Researcher: The target is a bacterial DUF559 domain-containing protein, and the site is an arginine-rich surface spanning helices, strands and loops. The binder is an antibody Fv.

Target sequence: MRYGFVATAYTFSTMRPRARDMRGAPTPTEALLWGALRRGQLGVRFLRQVVLGRFIADFYAPSARLAVEVDGPVHAGRRAYDRQRDAALAARGVRTLRIEAWRVERELAAVVAGIRGALGT

Starting design: VH: QVQLVQSGAEVKKPGSSVKVSCKASGGNFKDYDIHWVRQAPGQGLEWMGGIEINGNIADYNQRFKGRVTITADESTSTAYMELSSLRSEDTAVYYCARSENHDQDDDKFDYWGQGTLVTVSS VL: DIVMTQTPLSLSVTPGQPASISCRSSQSLLISEDMYLLHWYLQKPGQSPQLLIYFASERFSGVPDRFSGSGSGTDFTLKISRVEAEDVGVYYCMQSFQTPLTFGQGTKLEIK

Computed backbone of the complex, before any changes:
Amino acid sequence: MRYGFVATAYTFSTMRPRARDMRGAPTPTEALLWGALRRGQLGVRFLRQVVLGRFIADFYAPSARLAVEVDGPVHAGRRAYDRQRDAALAARGVRTLRIEAWRVERELAAVVAGIRGALGT
Amino acid sequence: QVQLVQSGAEVKKPGSSVKVSCKASGGNFKDYDIHWVRQAPGQGLEWMGGIEINGNIADYNQRFKGRVTITADESTSTAYMELSSLRSEDTAVYYCARSENHDQDDDKFDYWGQGTLVTVSS
Amino acid sequence: DIVMTQTPLSLSVTPGQPASISCRSSQSLLISEDMYLLHWYLQKPGQSPQLLIYFASERFSGVPDRFSGSGSGTDFTLKISRVEAEDVGVYYCMQSFQTPLTFGQGTKLEIK
Repeated sequence: MRYGFVATAYTFSTMRPRARDMRGAPTPTEALLWGALRRGQLGVRFLRQVVLGRFIADFYAPSARLAVEVDGPVHAGRRAYDRQRDAALAARGVRTLRIEAWRVERELAAVVAGIRGALGT
Repeated sequence: QVQLVQSGAEVKKPGSSVKVSCKASGGNFKDYDIHWVRQAPGQGLEWMGGIEINGNIADYNQRFKGRVTITADESTSTAYMELSSLRSEDTAVYYCARSENHDQDDDKFDYWGQGTLVTVSS
Repeated sequence: DIVMTQTPLSLSVTPGQPASISCRSSQSLLISEDMYLLHWYLQKPGQSPQLLIYFASERFSGVPDRFSGSGSGTDFTLKISRVEAEDVGVYYCMQSFQTPLTFGQGTKLEIK
């Protein structure tokens, strides 16, 4: 079972098949958060495993241009990569909200409230 | 192969209610979102609402809020749409349609039922 | 509500000739780059609608490659490179960017 997938840079022609494969095999944490985001439960449509430039976002609300990333344990020590990714998305007008996987598992209500707050800004 | 089979045509009086069924076969019914779309004679398509089977969560077009109830019965793999306080302008063919709920919330309707004609006349 | 406007509303085509149907949305349907929450359906005479194109440009399984979709922002096009008799019916675009889901008025395609 994989934790929140760290996006690898790909060409556009190969990104859609890879995003579709990831959608077919969600982590338990991704599935838990998706259950709270889907069907416009927070007032906007979220999509999952969305190609944004050369990256794949875990969750994305197009109307709010908000990407939500679930970081698993293997994200420790990747701050420079995450900064570069977030800057690339910000250059495209996309804000990123990063959430540690353990928070989704233990504090789902607080995570959802945080996401709802981000949508309001 | 996914197949959606709807209940038969109905003739109703104004002020009454109608309940149309949509039985699914093939695939895993829990993984479906079932939507209802109507088409008045000679007119286009109008989305009425939909239901996520797994979570039993329905959402509605506000034009129909208060008159439409969408439900599902997992044990029989059947979704229902009930329209109350019928008027003559509710005469239409009512379709159910599926979208996948585990892959993506894209609401593309890849399979449709055969349609159910509901005629409302005094 | 997102308003979907189709043109033309009626189209008469000689067999073997191309056809083009336009759909305009009242706001952007963009997910990302070249992906849009815009879908095309064909309703053949006496039949239920059937999915042709999803995400503006992706052909659904079993749809002939003479059908193609394109567009950006708010402007979308369905093209049939060579119209055949079986293509007769009404074509609808639909947006799924937000609820309520809304359809265009339909474009009736006929053979002349």

Modeller: Every structure and outcome here is computed, with none measured experimentally. Numbering is sequential along each chain. Binder residues carry VH or VL, and unprefixed residues belong to the target. Each variant is compared with the parent sequence, the best design so far.

Researcher: What happens with D to N at both VH positions 59 and 105?

Modeller: It ranks far lower. VH D59 forms a salt bridge with R39, while VH D105 in CDR-H3 pairs with R38 and lies against W34. The variant has no reliable pose, but losing negative charge beside these arginines is a plausible cause.

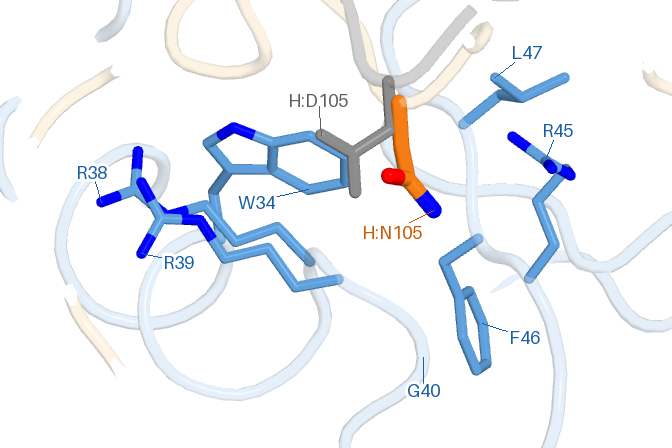
D to N at VH position 105, with the old side chain gray, the new one orange and target residues, including W34, R38 and R39, blue. Only one of the repeated predictions is pictured each time, with dashes for its possible hydrogen bonds; the discussion ignores those that don't recur across predictions.

Researcher: And Q to D at VH position 104, with D to W at VL position 34?

Modeller: That is a large predicted loss. VH Q104 rests against R23 and L47 and hydrogen-bonds to the R48 backbone, and the VL D34 backbone bonds to R16. Aspartate may be too short or tryptophan too bulky, but no dependable structure emerges to tell.

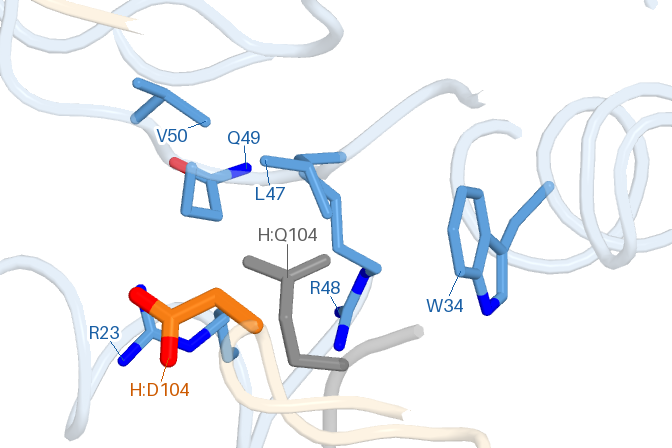
Q to D at VH position 104, overlaid on the parent pose near R23, L47 and R48.

Researcher: What about N to E at VH position 101, with Q to G at VH position 104?

Modeller: The pair comes out far behind in the prediction, with its placement uncertain. In the parent sequence, the VH N101 backbone bonds to R38. Glycine removes the VH Q104 side chain and may loosen CDR-H3, though either replacement could be responsible.

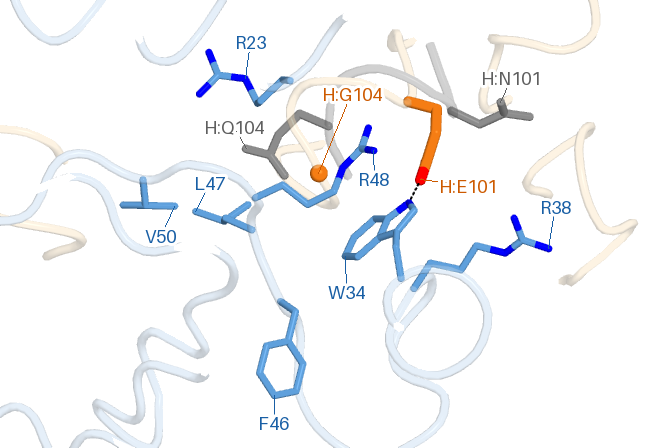
N to E at VH position 101 and Q to G at VH position 104, with R23, R38 and R48.

Researcher: Take N to D at VH position 101 and H to N at VH position 102.

Modeller: This also ranks far lower, and no trustworthy pose results. VH N101 bonds through its backbone and VH H102 only grazes R38 and R48, so the contacts don't explain such a drop.

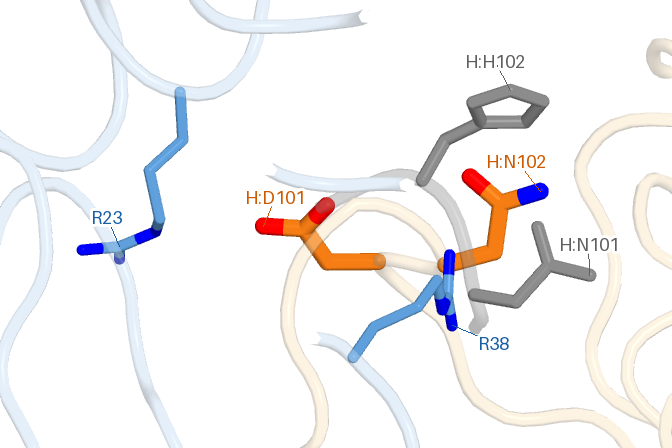
N to D at VH position 101 and H to N at VH position 102, near R23 and R38.

Researcher: How does D to N at VH position 107 fare?

Modeller: The ranking is essentially unchanged, so the parent sequence stays. Salt bridges to R39 and R45 disappear, and asparagine finds no stable partner. The pose shifts, losing some backbone hydrogen bonds and gaining others, such as VH N101 to W34, which may compensate.

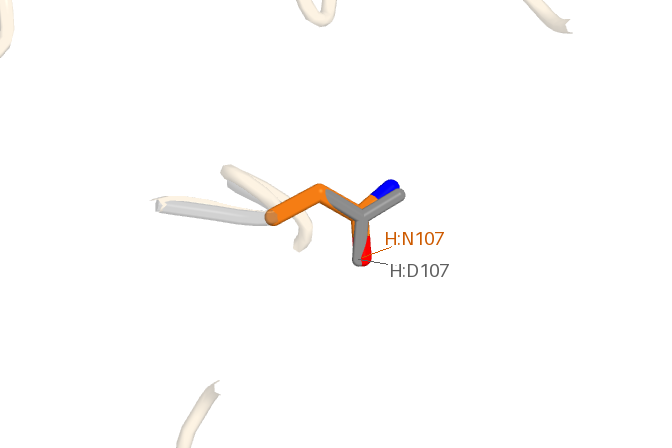
D to N at VH position 107, with the old binder overlaid on the new pose.

Researcher: And D to E at VH position 105, with D to Y at VL position 34?

Modeller: A large predicted loss follows. One replacement lengthens the acid beside R38 and R39, and the other removes a CDR-L1 charge near R16. Without a credible pose or separate variants, neither can be blamed.

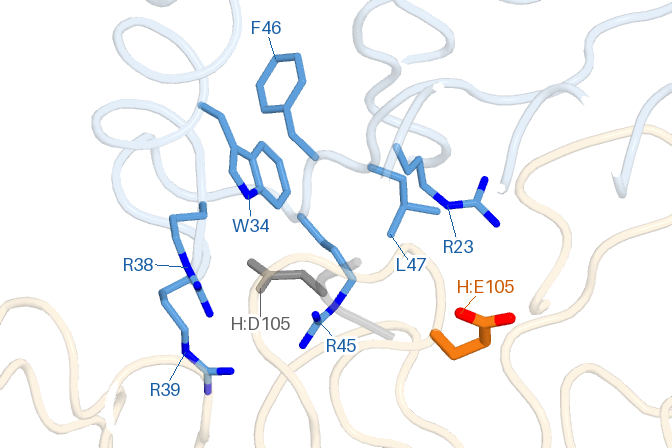
D to E at VH position 105, overlaid on the parent pose near W34, R38, R39 and R45.

Researcher: What of Y to L at VH position 32, with S to F at VL position 32?

Modeller: It ranks higher and becomes the parent sequence. VH position 32 has no lasting contact either way. VL S32 hydrogen-bonds to the V51 backbone, whereas VL F32 nestles against L52, L89, R92 and V94, its backbone bonding to R65. Covering that largely hydrophobic patch probably helps, although neither replacement is isolated. The pose also shifts, adding a VL I31 backbone bond to Y60 and shedding some VH contacts with R38 and R48.

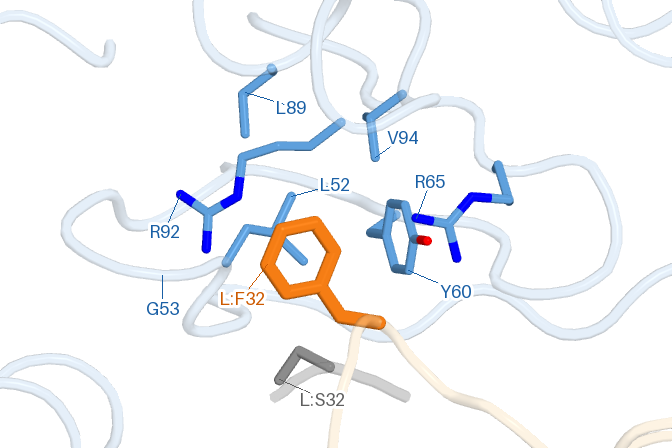
S to F at VL position 32, among L52, L89, R92 and V94.

Researcher: Consider H to W at VH position 35, with F to Y at VL position 97.

Modeller: That comes out far behind in the prediction. VH H35 just brushes R39, and VL F97 in CDR-L3 sits against P62 and S63. Both replacements add bulk, so crowding is possible, but the new pose is too uncertain to read.

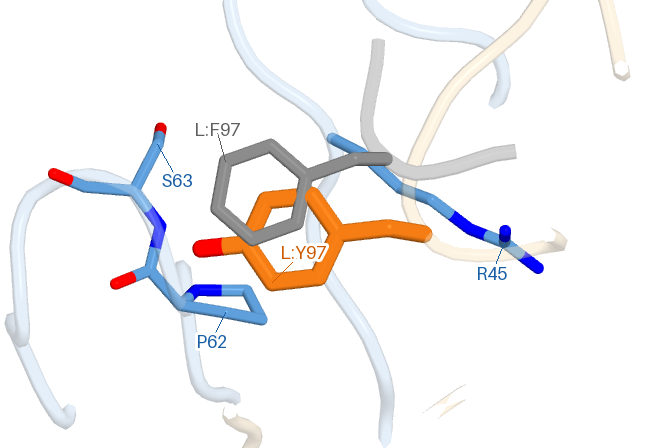
F to Y at VL position 97, beside R45, P62 and S63.

Researcher: And F to H at VL position 97 alone?

Modeller: It ranks far lower and yields no reliable complex. A smaller, more polar ring presumably cannot replace phenylalanine's nonpolar face against P62.

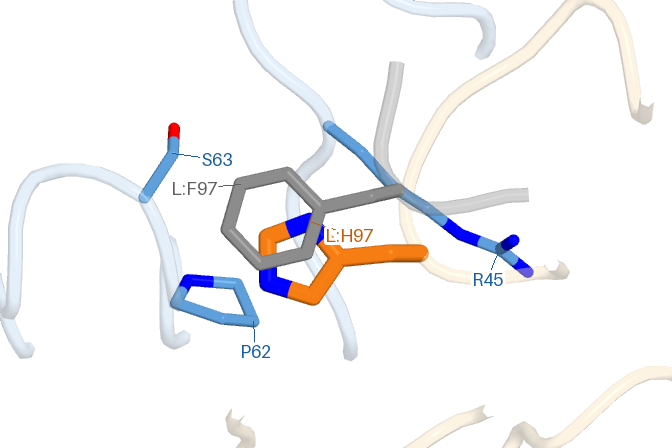
F to H at VL position 97, beside R45, P62 and S63.

Researcher: What does E to Y at VH position 52 do?

Modeller: It gives a predicted gain and is carried forward. This CDR-H2 residue still lies against R38 and R39, but a hydrogen bond replaces its salt bridge to R38. VH D33 and VH D105 now pair with R38, suggesting that the ring helps position that arginine for neighbouring acids.

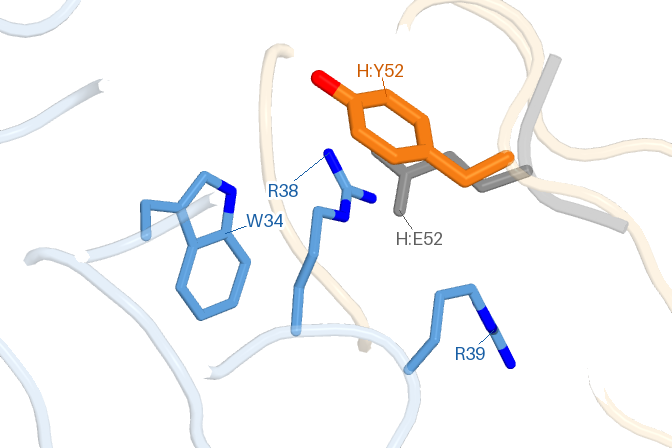
E to Y at VH position 52, with W34, R38 and R39.

Researcher: How about Y to D at VH position 52, with D to E at VH position 105?

Modeller: The pair comes out ahead in the prediction, and both enter the parent sequence. VH D52 forms a salt bridge with R38, while VH D33 loses its own. The longer VH E105 pairs with R45 instead of R38 and R39, keeping its hydrogen bonds and W34 contact. VH D103 also gains a salt bridge to R20. The acids may be better distributed among the arginines, but neither replacement earns sole credit. The earlier loss with VH E105 suggests that the accompanying residues matter.

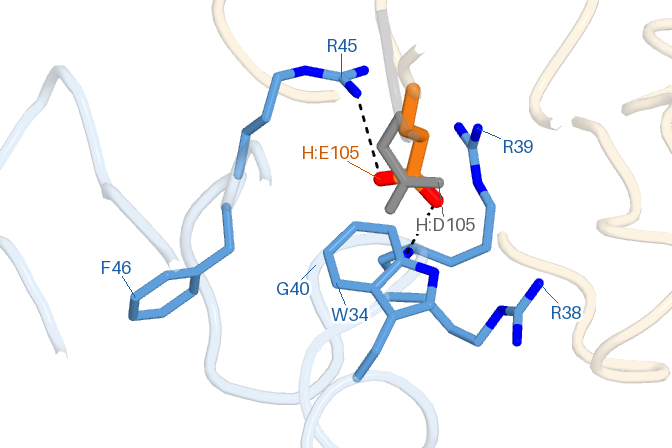
D to E at VH position 105, among W34, R38, R39 and R45.

Researcher: And L to Q at VL position 37?

Modeller: The predicted loss is large. Both residues merely skim R45 and L47, and VH E105 stops packing against R39. That explains little, though leucine may support the nearby loops.

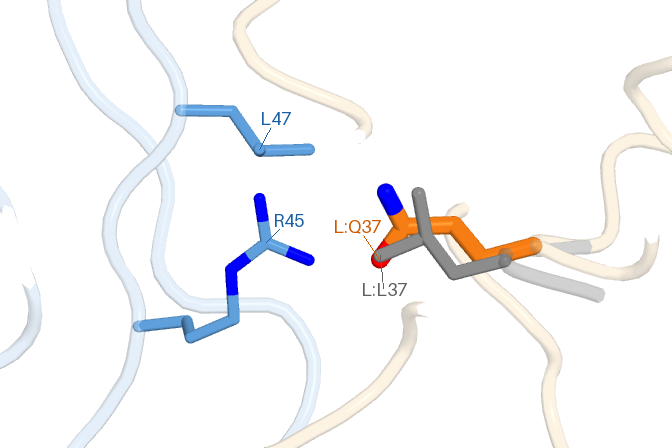
L to Q at VL position 37, near R45 and L47.

Researcher: What about G to D at VH position 55, with I to F at VH position 57?

Modeller: This ranks far lower. VH D55 gains a salt bridge to R38, but VH F57 lacks isoleucine's contact with R38, and VH D59 loses its bridge to R39. Removing glycine or adding a ring may disturb the fit of CDR-H2.

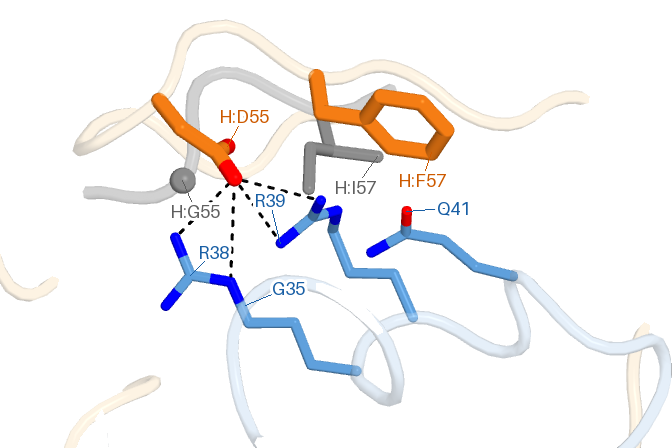
G to D at VH position 55 and I to F at VH position 57, with R38, R39 and Q41.

Researcher: Take N to Y at VH position 101 and H to F at VH position 102.

Modeller: They come out behind in the prediction. VH Y101 trades a side-chain hydrogen bond to R48 for packing, while VH F102 meets G24 and bonds to R23 through its backbone. Polar contacts appear elsewhere, but VH I57 leaves Q41. These mixed changes offer no clear cause.

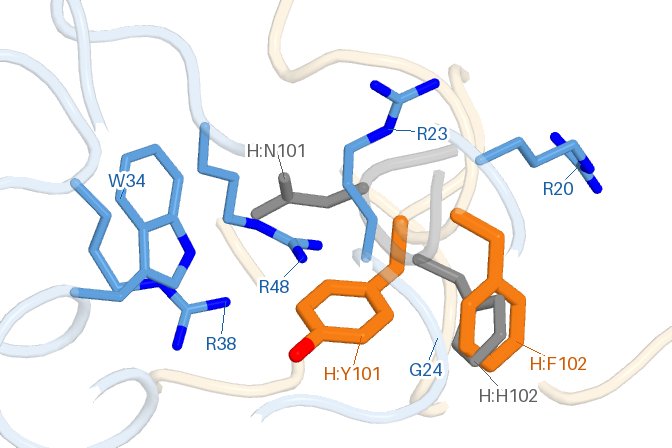
N to Y at VH position 101 and H to F at VH position 102, near R23, G24 and R48.

Researcher: And D to Q at VH position 33, with E to Q at VH position 105?

Modeller: That brings a large predicted loss, with no convincing pose. VH D33 pairs with R39 and VH E105 with R45. Neutral amides cannot form those salt bridges, which is the likely problem.

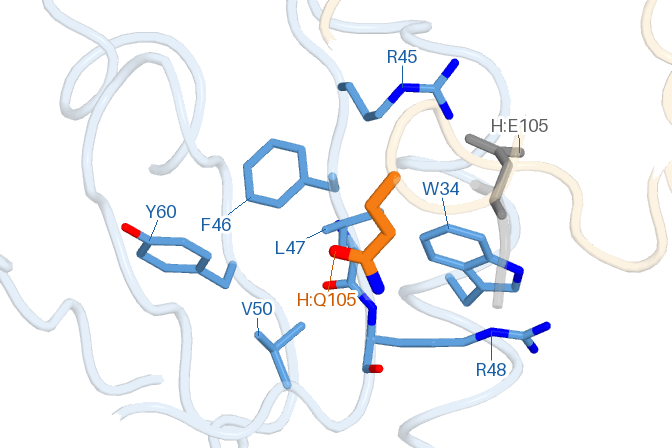
E to Q at VH position 105, overlaid on the parent pose near W34 and R45.

Researcher: What happens with H to L at VH position 35 and L to I at VL position 30?

Modeller: The variant ranks far lower. VH position 35 loses its faint contact with R39, and VL position 30 with R65. VH E105 and VH D107 also lose their bonds to R39, so the harm may be indirect.

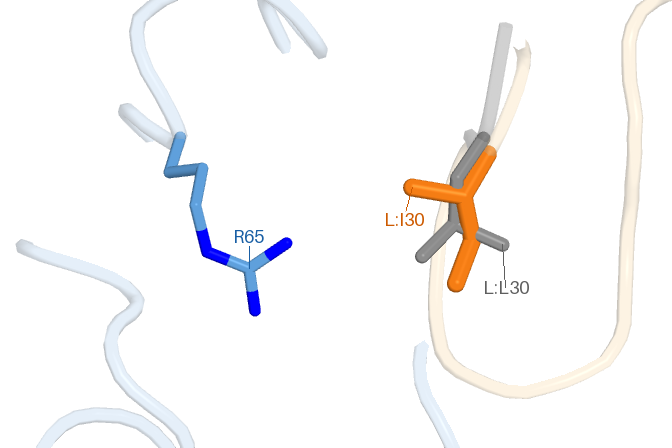
L to I at VL position 30, beside R65.

Researcher: Which design is best overall?

Modeller: The one carrying VH L32, VH D52, VH E105 and VL F32. It ranks far higher than the start, with a confidently predicted interface.

Final design: VH: QVQLVQSGAEVKKPGSSVKVSCKASGGNFKDLDIHWVRQAPGQGLEWMGGIDINGNIADYNQRFKGRVTITADESTSTAYMELSSLRSEDTAVYYCARSENHDQEDDKFDYWGQGTLVTVSS VL: DIVMTQTPLSLSVTPGQPASISCRSSQSLLIFEDMYLLHWYLQKPGQSPQLLIYFASERFSGVPDRFSGSGSGTDFTLKISRVEAEDVGVYYCMQSFQTPLTFGQGTKLEIK

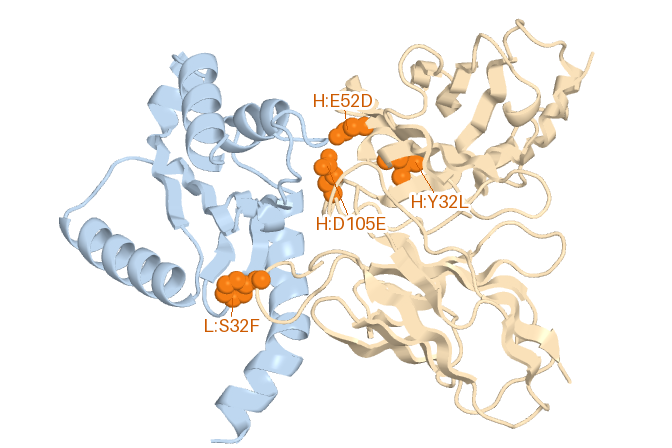
The final complex, with the target pale blue, the binder pale orange and side chains that differ from the start as orange spheres.

Researcher: What does this target want from a binder?

Modeller: The predictions favor well-placed acids facing its arginines: VH D33 and VH D59 at R39, VH D52 at R38, VH D103 at R20 and R23, and VH E105 at R45. Charge is not everything, since tyrosine also suits VH position 52, and neutralizing VH D107 changes little in the starting design. VH Q104 supplies an amide that reaches the R48 backbone. Nonpolar side chains complete the interface, with VH I57 against R38, R39 and Q41, VL I31 against L47 and Y60, VL F32 against L52 and V94, and VL F97 against P62.

The predictions disfavor histidine at VL position 97 and glutamine at VL position 37. Paired replacements argue, less directly, against neutralizing VH position 105, shortening VH Q104, or altering VH N101 and VH H35. Even a residue with little target contact may be costly to replace.